Designing a minibinder for translation initiation factor IF-1

The target is translation initiation factor IF-1 from Verrucomicrobiota, or possibly one domain of it.

Target sequence: MRGVTENFALDARLTAVLNNTAFRAELANGHAFTAFAGRDDEPRAAGLVPGARVRVEMSPYDMSRGRILFEEKAKT

Starting binder, 87 residues: SKEEIRELFEELRKAAAKMKEYADKEDFEKFREAFREYRKIARKYLRALAEADDLSEKEKKEFLNMIVDLAVVVFFYIKKVEKKLNQ

The two are predicted to dock like this:
């Protein structure tokens, strides 16, 4: 019952770099928003450039921003 | 189930329509009530979509796109109200 996310997990394309952890992005439907990475993901976010495709987690209630989802490598 | 998701989307549309109505009327108390209703239904919708086992991948994508498109519209209603309250 607990632990189920109620957020969107969506594909987005980065359109500009704002800083090491923040970017402008667009959904497939053209909606623009700010994509961001958490502090622990900064090294992986630093390599992102305009045109990159990323998965984002977005709240249905705040479509102004989304958290970039990076693939976890807990096991190989 | 597919039928549950369709029913939830109809409820979601109705809540969004109330949000638009009350945003236009500047009835911010009723706007907030409609937004609370919208959030409750949206959570049910996303859970039903995640748990459904009678959908193809294409159908899952279509139902996801439907709520995403609506969420963008609802976001604009929220921004409109926020702007009026902060002026």
């Amino acid at each position: 019952m607990r632990g189920v996310t109620e957020n969107f997990a969506l594909d987005a394309r980065l359109t500009a770099v704002l800083n090491n952890t923040a970017f402008r992005a667009e959904l497939a439907n053209g909606h623009a928003f700010t994509a961001f990475a958490g502090r622990d993901d900064e090294p992986r976010a630093a390599g992102l450039v305009p045109g990159a495709r990323v998965r984002v987690e977005m709240s249905p209630y705040d479509m102004s921003r989304g958290r970039i989802l990076f693939e976890e490598k807990a096991k190989t | 189930s597919k039928e549950e998701i369709r029913e939830l989307f109809e409820e979601l549309r109705k809540a969004a329509a109330k949000m638009k109505e009350y945003a236009d009327k500047e009835d911010f108390e009723k706007f907030r009530e409609a937004f609370r209703e919208y959030r409750k239904i949206a959570r049910k919708y996303l859970r039903a979509l995640a748990e459904a086992d009678d959908l193809s991948e294409k159908e899952k994508k279509e139902f996801l796109n439907m709520i995403v498109d609506l969420a963008v519209v609802v976001f604009f209603y929220i921004k409109k109200v926020e702007k009026k309250l902060n002026q």

The target's site includes helical Glu6, strand residues Phe8, Leu10 and His31, and loops carrying Asn29 and Pro60 to Ser64. The binder faces it with its second and third helices. All structures and binding changes here are computed, not measured.

Each variant is made from the best design so far, the incumbent, and compared with it. Substituted residues are the binder's, and the residues they touch are the target's.

1. Asp69, on the third helix, hydrogen-bonds to Asn29. Is complex formation favoured or disfavoured by Asp69 to Thr? Prediction: disfavoured. Threonine only grazes Asn29, probably being too short to keep the bond.

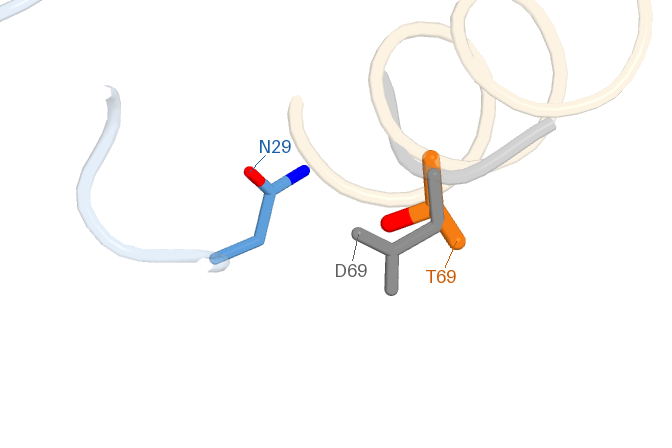
Asp69 to Thr beside target Asn29, with the old side chain gray, the new one orange and target residues blue. These views use one predicted model apiece and draw its polar contacts as dashes; the discussion ignores those that don't recur across predictions.

2. On the second helix, Arg39 rests on Tyr61 and Ala42 brushes it; on the third, Ala71 meets Phe8 and Met63. Are Arg39 to Asn, Ala42 to Lys and Ala71 to Ile tolerated without loss of affinity? Prediction: no, much affinity is lost. No reliable complex emerges. Isoleucine may crowd alanine's space, but any of the three could be responsible.

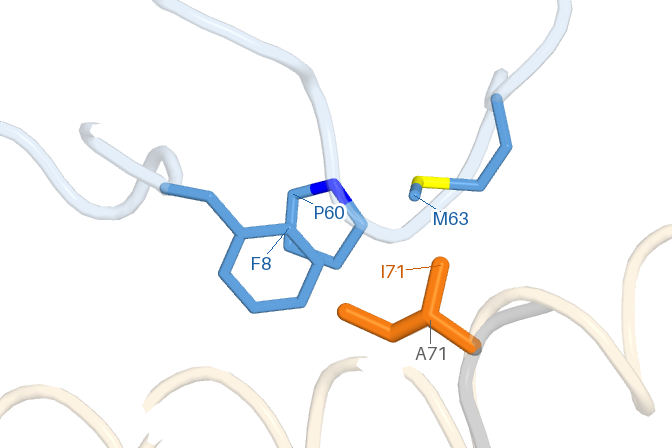
Ala71 to Ile, overlaid on the incumbent's pose, with target Phe8, Pro60 and Met63.

3. Val68, on the third helix, nestles against Phe8 and Leu10. Would Val68 to Ile be worth keeping for binding? Prediction: no, binding declines sharply. The binder has no dependable placement. Isoleucine adds just one carbon, which suggests a very tight hydrophobic fit.

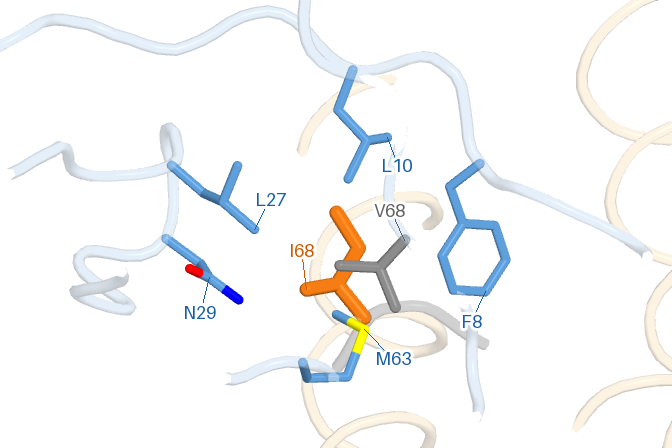
Val68 to Ile among target Phe8, Leu10 and Leu27.

4. Arg39 lies against Tyr61, and Val68 against Phe8 and Leu10. Do Arg39 to Leu and Val68 to Asp favour or disfavour the complex? Prediction: they strongly disfavour it. The docking becomes uncertain. Burying a carboxylate among nonpolar groups is a likely cost, though the leucine may contribute.

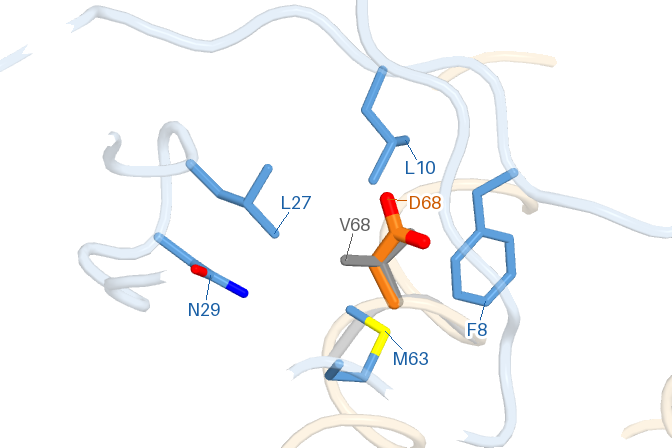
Val68 to Asp, overlaid on the incumbent's pose, with target Phe8 and Leu10.

5. Second-helix Leu46 touches Glu6 and Phe8, third-helix Leu64 touches Leu10, and Val68 touches Phe8 and Leu10. Does affinity survive Leu46 to Ile, Leu64 to Phe and Val68 to Leu? Prediction: no, it falls steeply. No convincing arrangement is found. All three stay hydrophobic, so shape is the likelier problem, perhaps again at position 68.

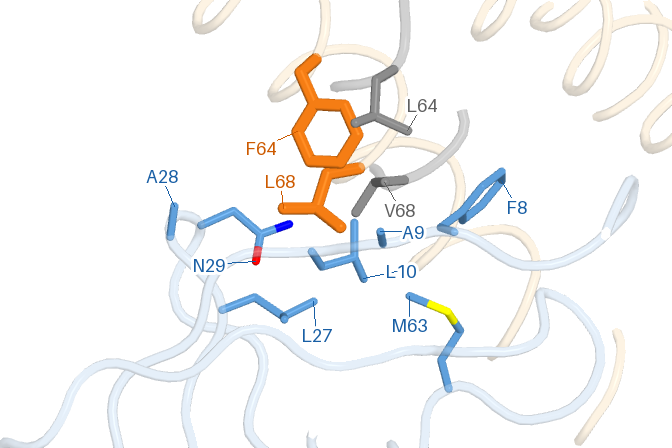
Val68 to Leu and Leu64 to Phe near target Phe8 and Leu10.

6. Phe75, on the third helix, covers Asp62, Met63 and Ser64. If Phe75 to Ile were adopted, would it be worth keeping? Prediction: no, binding is far weaker. The model cannot place the binder with confidence. A compact, branched side chain probably cannot replace a broad ring across this loop.

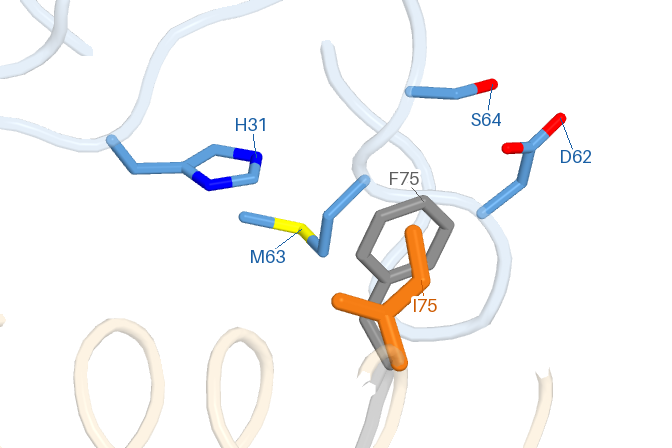
Phe75 to Ile, overlaid on the incumbent's pose, with target Asp62, Met63 and Ser64.

7. Second-helix Phe35 contacts Tyr61, third-helix Ile67 contacts Phe8, and Phe75 contacts Asp62 to Ser64. Is formation favoured or disfavoured by Phe35 to Tyr, Ile67 to Val and Phe75 to Ile? Prediction: heavily disfavoured. The complex is again ill defined. Ile75 does this alone, so little is learned about the other two.

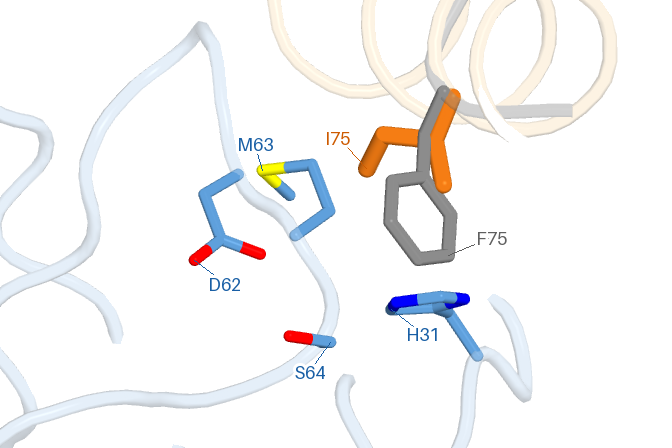
Phe75 to Ile in this variant, overlaid on the incumbent's pose, with target His31 and Asp62 to Ser64.

8. Ala42 makes only glancing contact with Tyr61. Is Ala42 to His tolerated without loss of affinity? Prediction: yes, and affinity even improves. Histidine hydrogen-bonds to the Glu6 backbone and packs against Glu6, Phe8 and Pro60, while the binder's Phe75 and Ile78 gain contact with Tyr61. The polar ring apparently fills space that alanine leaves empty. This variant becomes the incumbent.

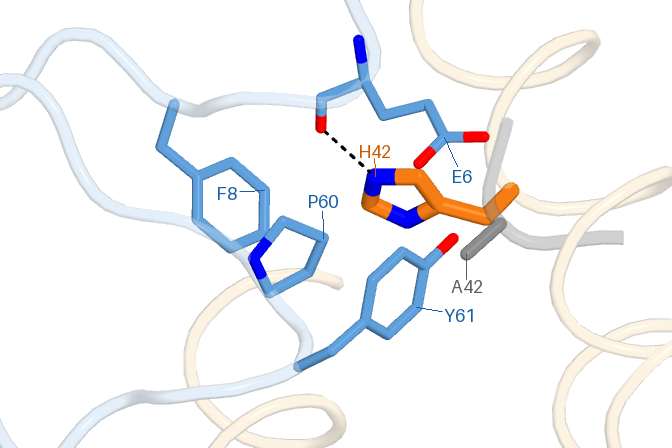
Ala42 to His with target Glu6, Phe8, Pro60 and Tyr61.

9. Third-helix Val72 leans on His31, and Phe75 now spans Tyr61 to Ser64. Would Val72 to Ile and Phe75 to Trp be worth keeping? Prediction: yes, binding improves with them. Ile72 reaches Met63 as well as His31. Trp75 holds Asp62 to Ser64 but not Tyr61, and the binder's Ala71 leaves Met63. Larger hydrophobic side chains plausibly cover this patch better, though their shares cannot be separated. Both carry forward.

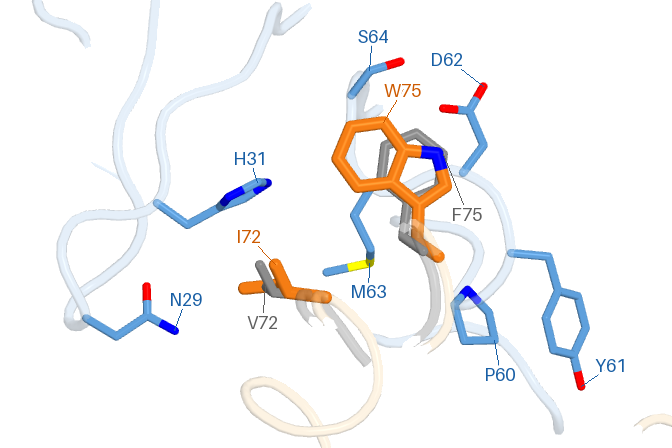
Phe75 to Trp and Val72 to Ile with target His31 and Tyr61 to Ser64.

10. Arg39 meets Tyr61, Val68 meets Phe8 and Leu10, and Ile72 meets His31 and Met63. Do Arg39 to Tyr, Val68 to Asn and Ile72 to Arg favour or disfavour the complex? Prediction: they greatly disfavour it. No trustworthy pose results, possibly because two hydrophobic contacts turn polar at once.

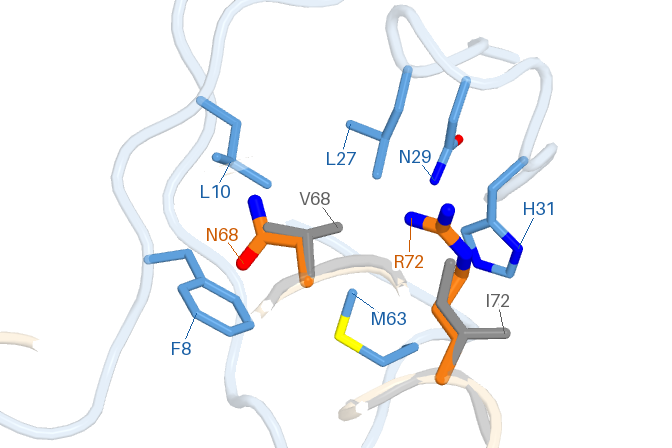
Ile72 to Arg and Val68 to Asn, overlaid on the incumbent's pose, with target Phe8, Leu10, His31 and Met63.

11. Second-helix Tyr38 touches Tyr61, and Val68 touches Phe8 and Leu10. Are Tyr38 to Phe and Val68 to Glu tolerated? Prediction: no, affinity drops severely. The binder's position is unresolved. Glutamate, both larger than valine and charged, is a likelier cause than the missing hydroxyl.

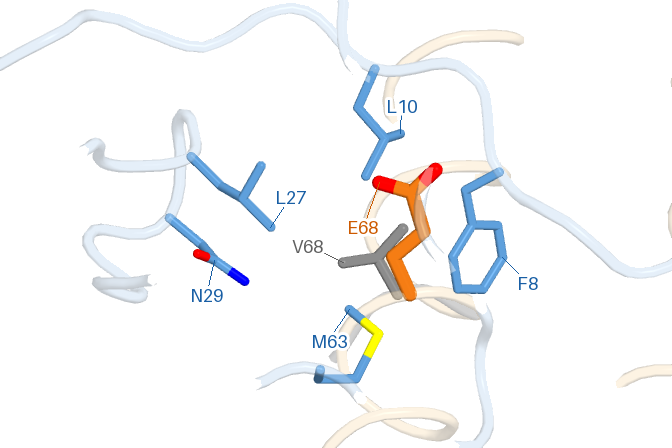
Val68 to Glu, overlaid on the incumbent's pose, with target Phe8 and Leu10.

12. Along the second helix, Phe35 contacts Tyr61, His42 bonds to the Glu6 backbone and touches Phe8 and Pro60, and Arg47 skims Met1. Would Phe35 to Lys, His42 to Gln and Arg47 to Gly be worth adopting? Prediction: no, binding declines greatly. Gln42 keeps only Pro60, while Lys35 and Gly47 make no lasting contact. The binder's Tyr38 and Ile78 lose Tyr61, and its Ala71 loses Pro60. Removing two rings probably loosens the interface, and glycine may weaken the helix.

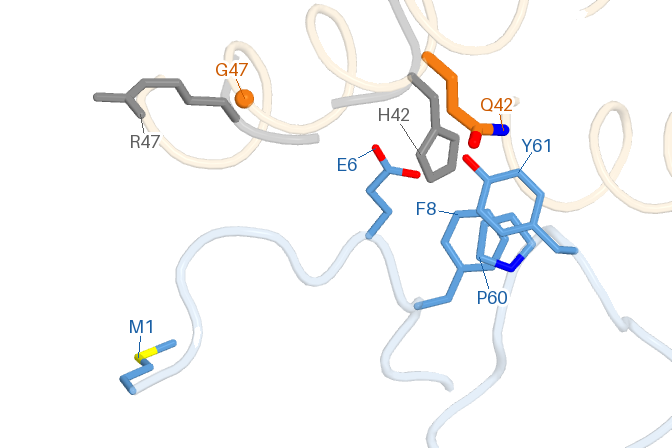
His42 to Gln and Arg47 to Gly with target Met1, Glu6, Phe8 and Pro60.

13. Leu46 sits against Glu6 and Phe8, and Asp69 bonds to Asn29. Is formation favoured or disfavoured by Leu46 to Trp and Asp69 to Glu? Prediction: disfavoured. Both keep their partners, and the binder's Ala71 regains Met63, but its His42 loses the hydrogen bond and its packing on Glu6 and Phe8. Bulky tryptophan may displace the histidine, one helical turn away.

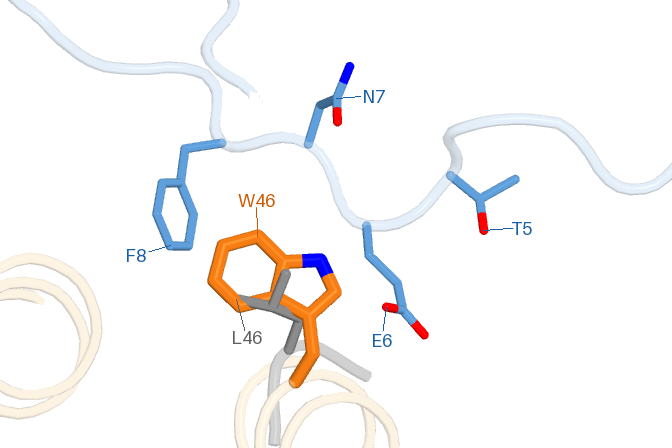
Leu46 to Trp beside target Glu6 and Phe8.

14. The binder's first-helix Arg6 has no stable partner, Leu46 touches Glu6 and Phe8, and third-helix Ile78 touches Tyr61. Are Arg6 to Lys, Leu46 to Met and Ile78 to Arg tolerated? Prediction: yes, and affinity rises. Arg78 hydrogen-bonds to the Tyr61 backbone, Met46 retains only Phe8, and Lys6 makes no steady contact. The binder's Tyr38 loses Tyr61. The new bond or methionine's flexibility could explain the gain, but neither is tested alone. All three enter the incumbent.

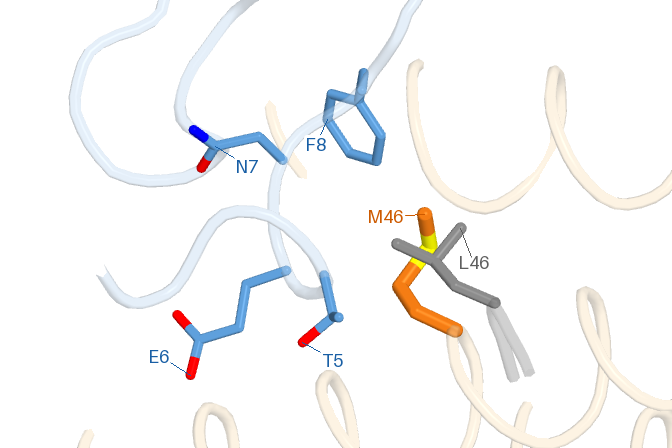
Leu46 to Met beside target Glu6 and Phe8.

15. Arg39 still rests on Tyr61. Would Arg39 to Lys be worth keeping? Prediction: not especially; binding barely changes. Lysine also lies against Tyr61, so either long, positive side chain seems to serve. The incumbent keeps arginine.

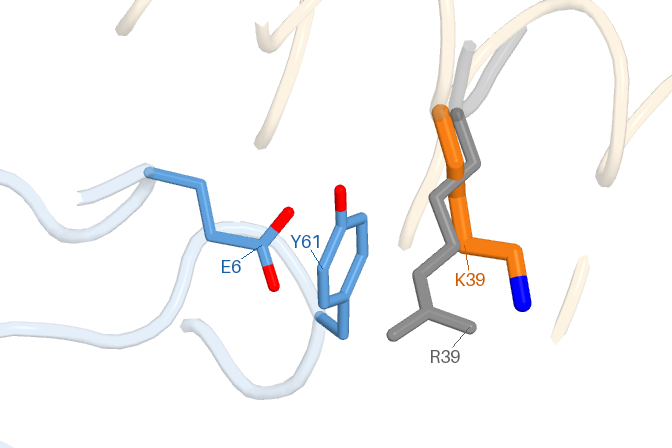
Arg39 to Lys with target Glu6 and Tyr61.

16. Arg39 contacts Tyr61, whereas Leu85, late in the third helix, has no regular partner. Do Arg39 to Lys and Leu85 to Ala favour or disfavour the complex? Prediction: neither; formation is essentially unaffected. Lys39 keeps Tyr61 and Ala85 stays out of contact, leaving the incumbent in place.

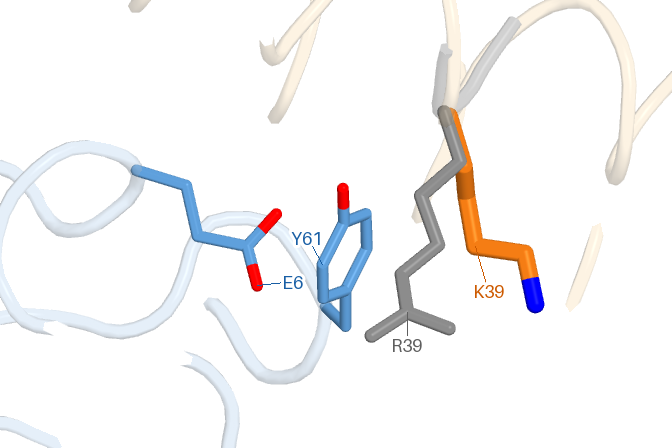
Arg39 to Lys in this variant, near target Glu6 and Tyr61.

17. Arg39 touches Tyr61, while the binder's Glu7 (first helix) and Glu57 (third) touch nothing consistently. Are Glu7 to Arg, Arg39 to Lys and Glu57 to Pro tolerated? Prediction: yes, with affinity about unchanged. Lys39 holds Tyr61, and the others remain off the interface. Proline probably fits because it falls at the helix's start. The incumbent stays.

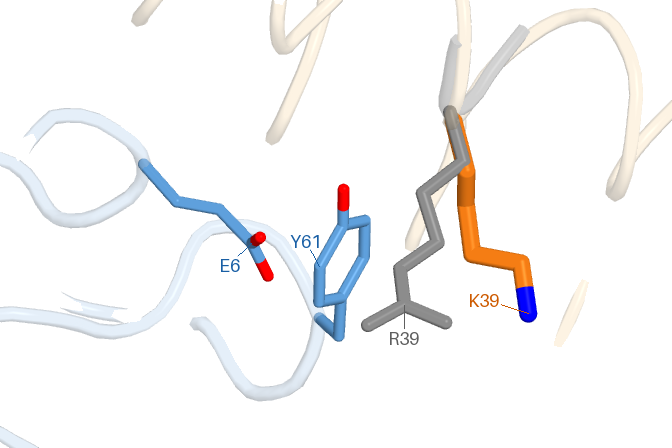
Target Glu6 and Tyr61 beside the Arg39 to Lys substitution.

18. Arg39 lies on Tyr61, and Ile72 on His31 and Met63. Would Arg39 to Gln and Ile72 to Lys be worth keeping? Prediction: no, binding is much poorer. Gln39 preserves its contact, but Lys72 loses Met63 and scarcely reaches His31, and the binder's Ala71 leaves Pro60. Lost hydrophobic packing at 72 seems the likelier cause, though removing the charge at 39 may matter.

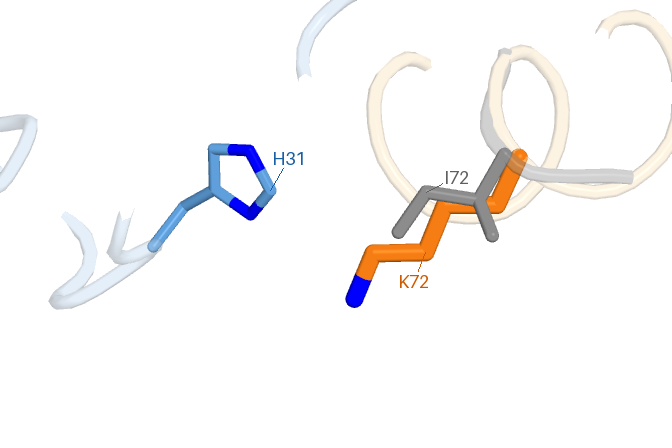
Ile72 to Lys near target His31, with the incumbent overlaid on the new pose.

The best design is variant 14, which also inherits the substitutions of variants 8 and 9. It has a confidently modelled interface and is predicted to bind far better than the start.

Final binder: SKEEIKELFEELRKAAAKMKEYADKEDFEKFREAFREYRKIHRKYMRALAEADDLSEKEKKEFLNMIVDLAIVVWFYRKKVEKKLNQ

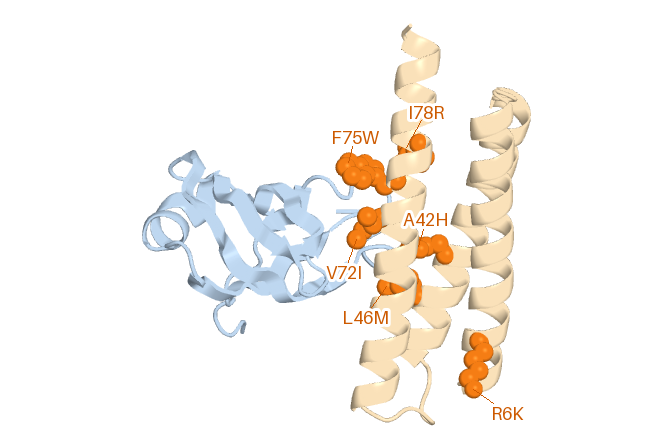
The final complex, with the target pale blue, the binder pale orange and side chains differing from the start as orange spheres.

The predictions favour a close hydrophobic fit over the target's Phe8 and Leu10, supplied by the binder's Met46, Leu64, Ile67, Val68 and Ala71. Valine suits position 68: every variant replacing it fares far worse, although only isoleucine is tested alone. They also favour histidine at 42, bonding to the target's Glu6 backbone, a branched hydrophobic residue at 72 against His31 and Met63, and a broad aromatic ring at 75 over Asp62 to Ser64.

Around these, the target's Tyr61 takes packing from the binder's Phe35 and from arginine or lysine at 39, plus a backbone hydrogen bond from Arg78. The binder's Asp69 bonds to the target's Asn29, and its Arg43 forms a salt bridge with Glu6. The predictions argue against extra bulk or polarity at 68, threonine at 69 and isoleucine at 75 and, less certainly, against positive charge at 72 and tryptophan at 46.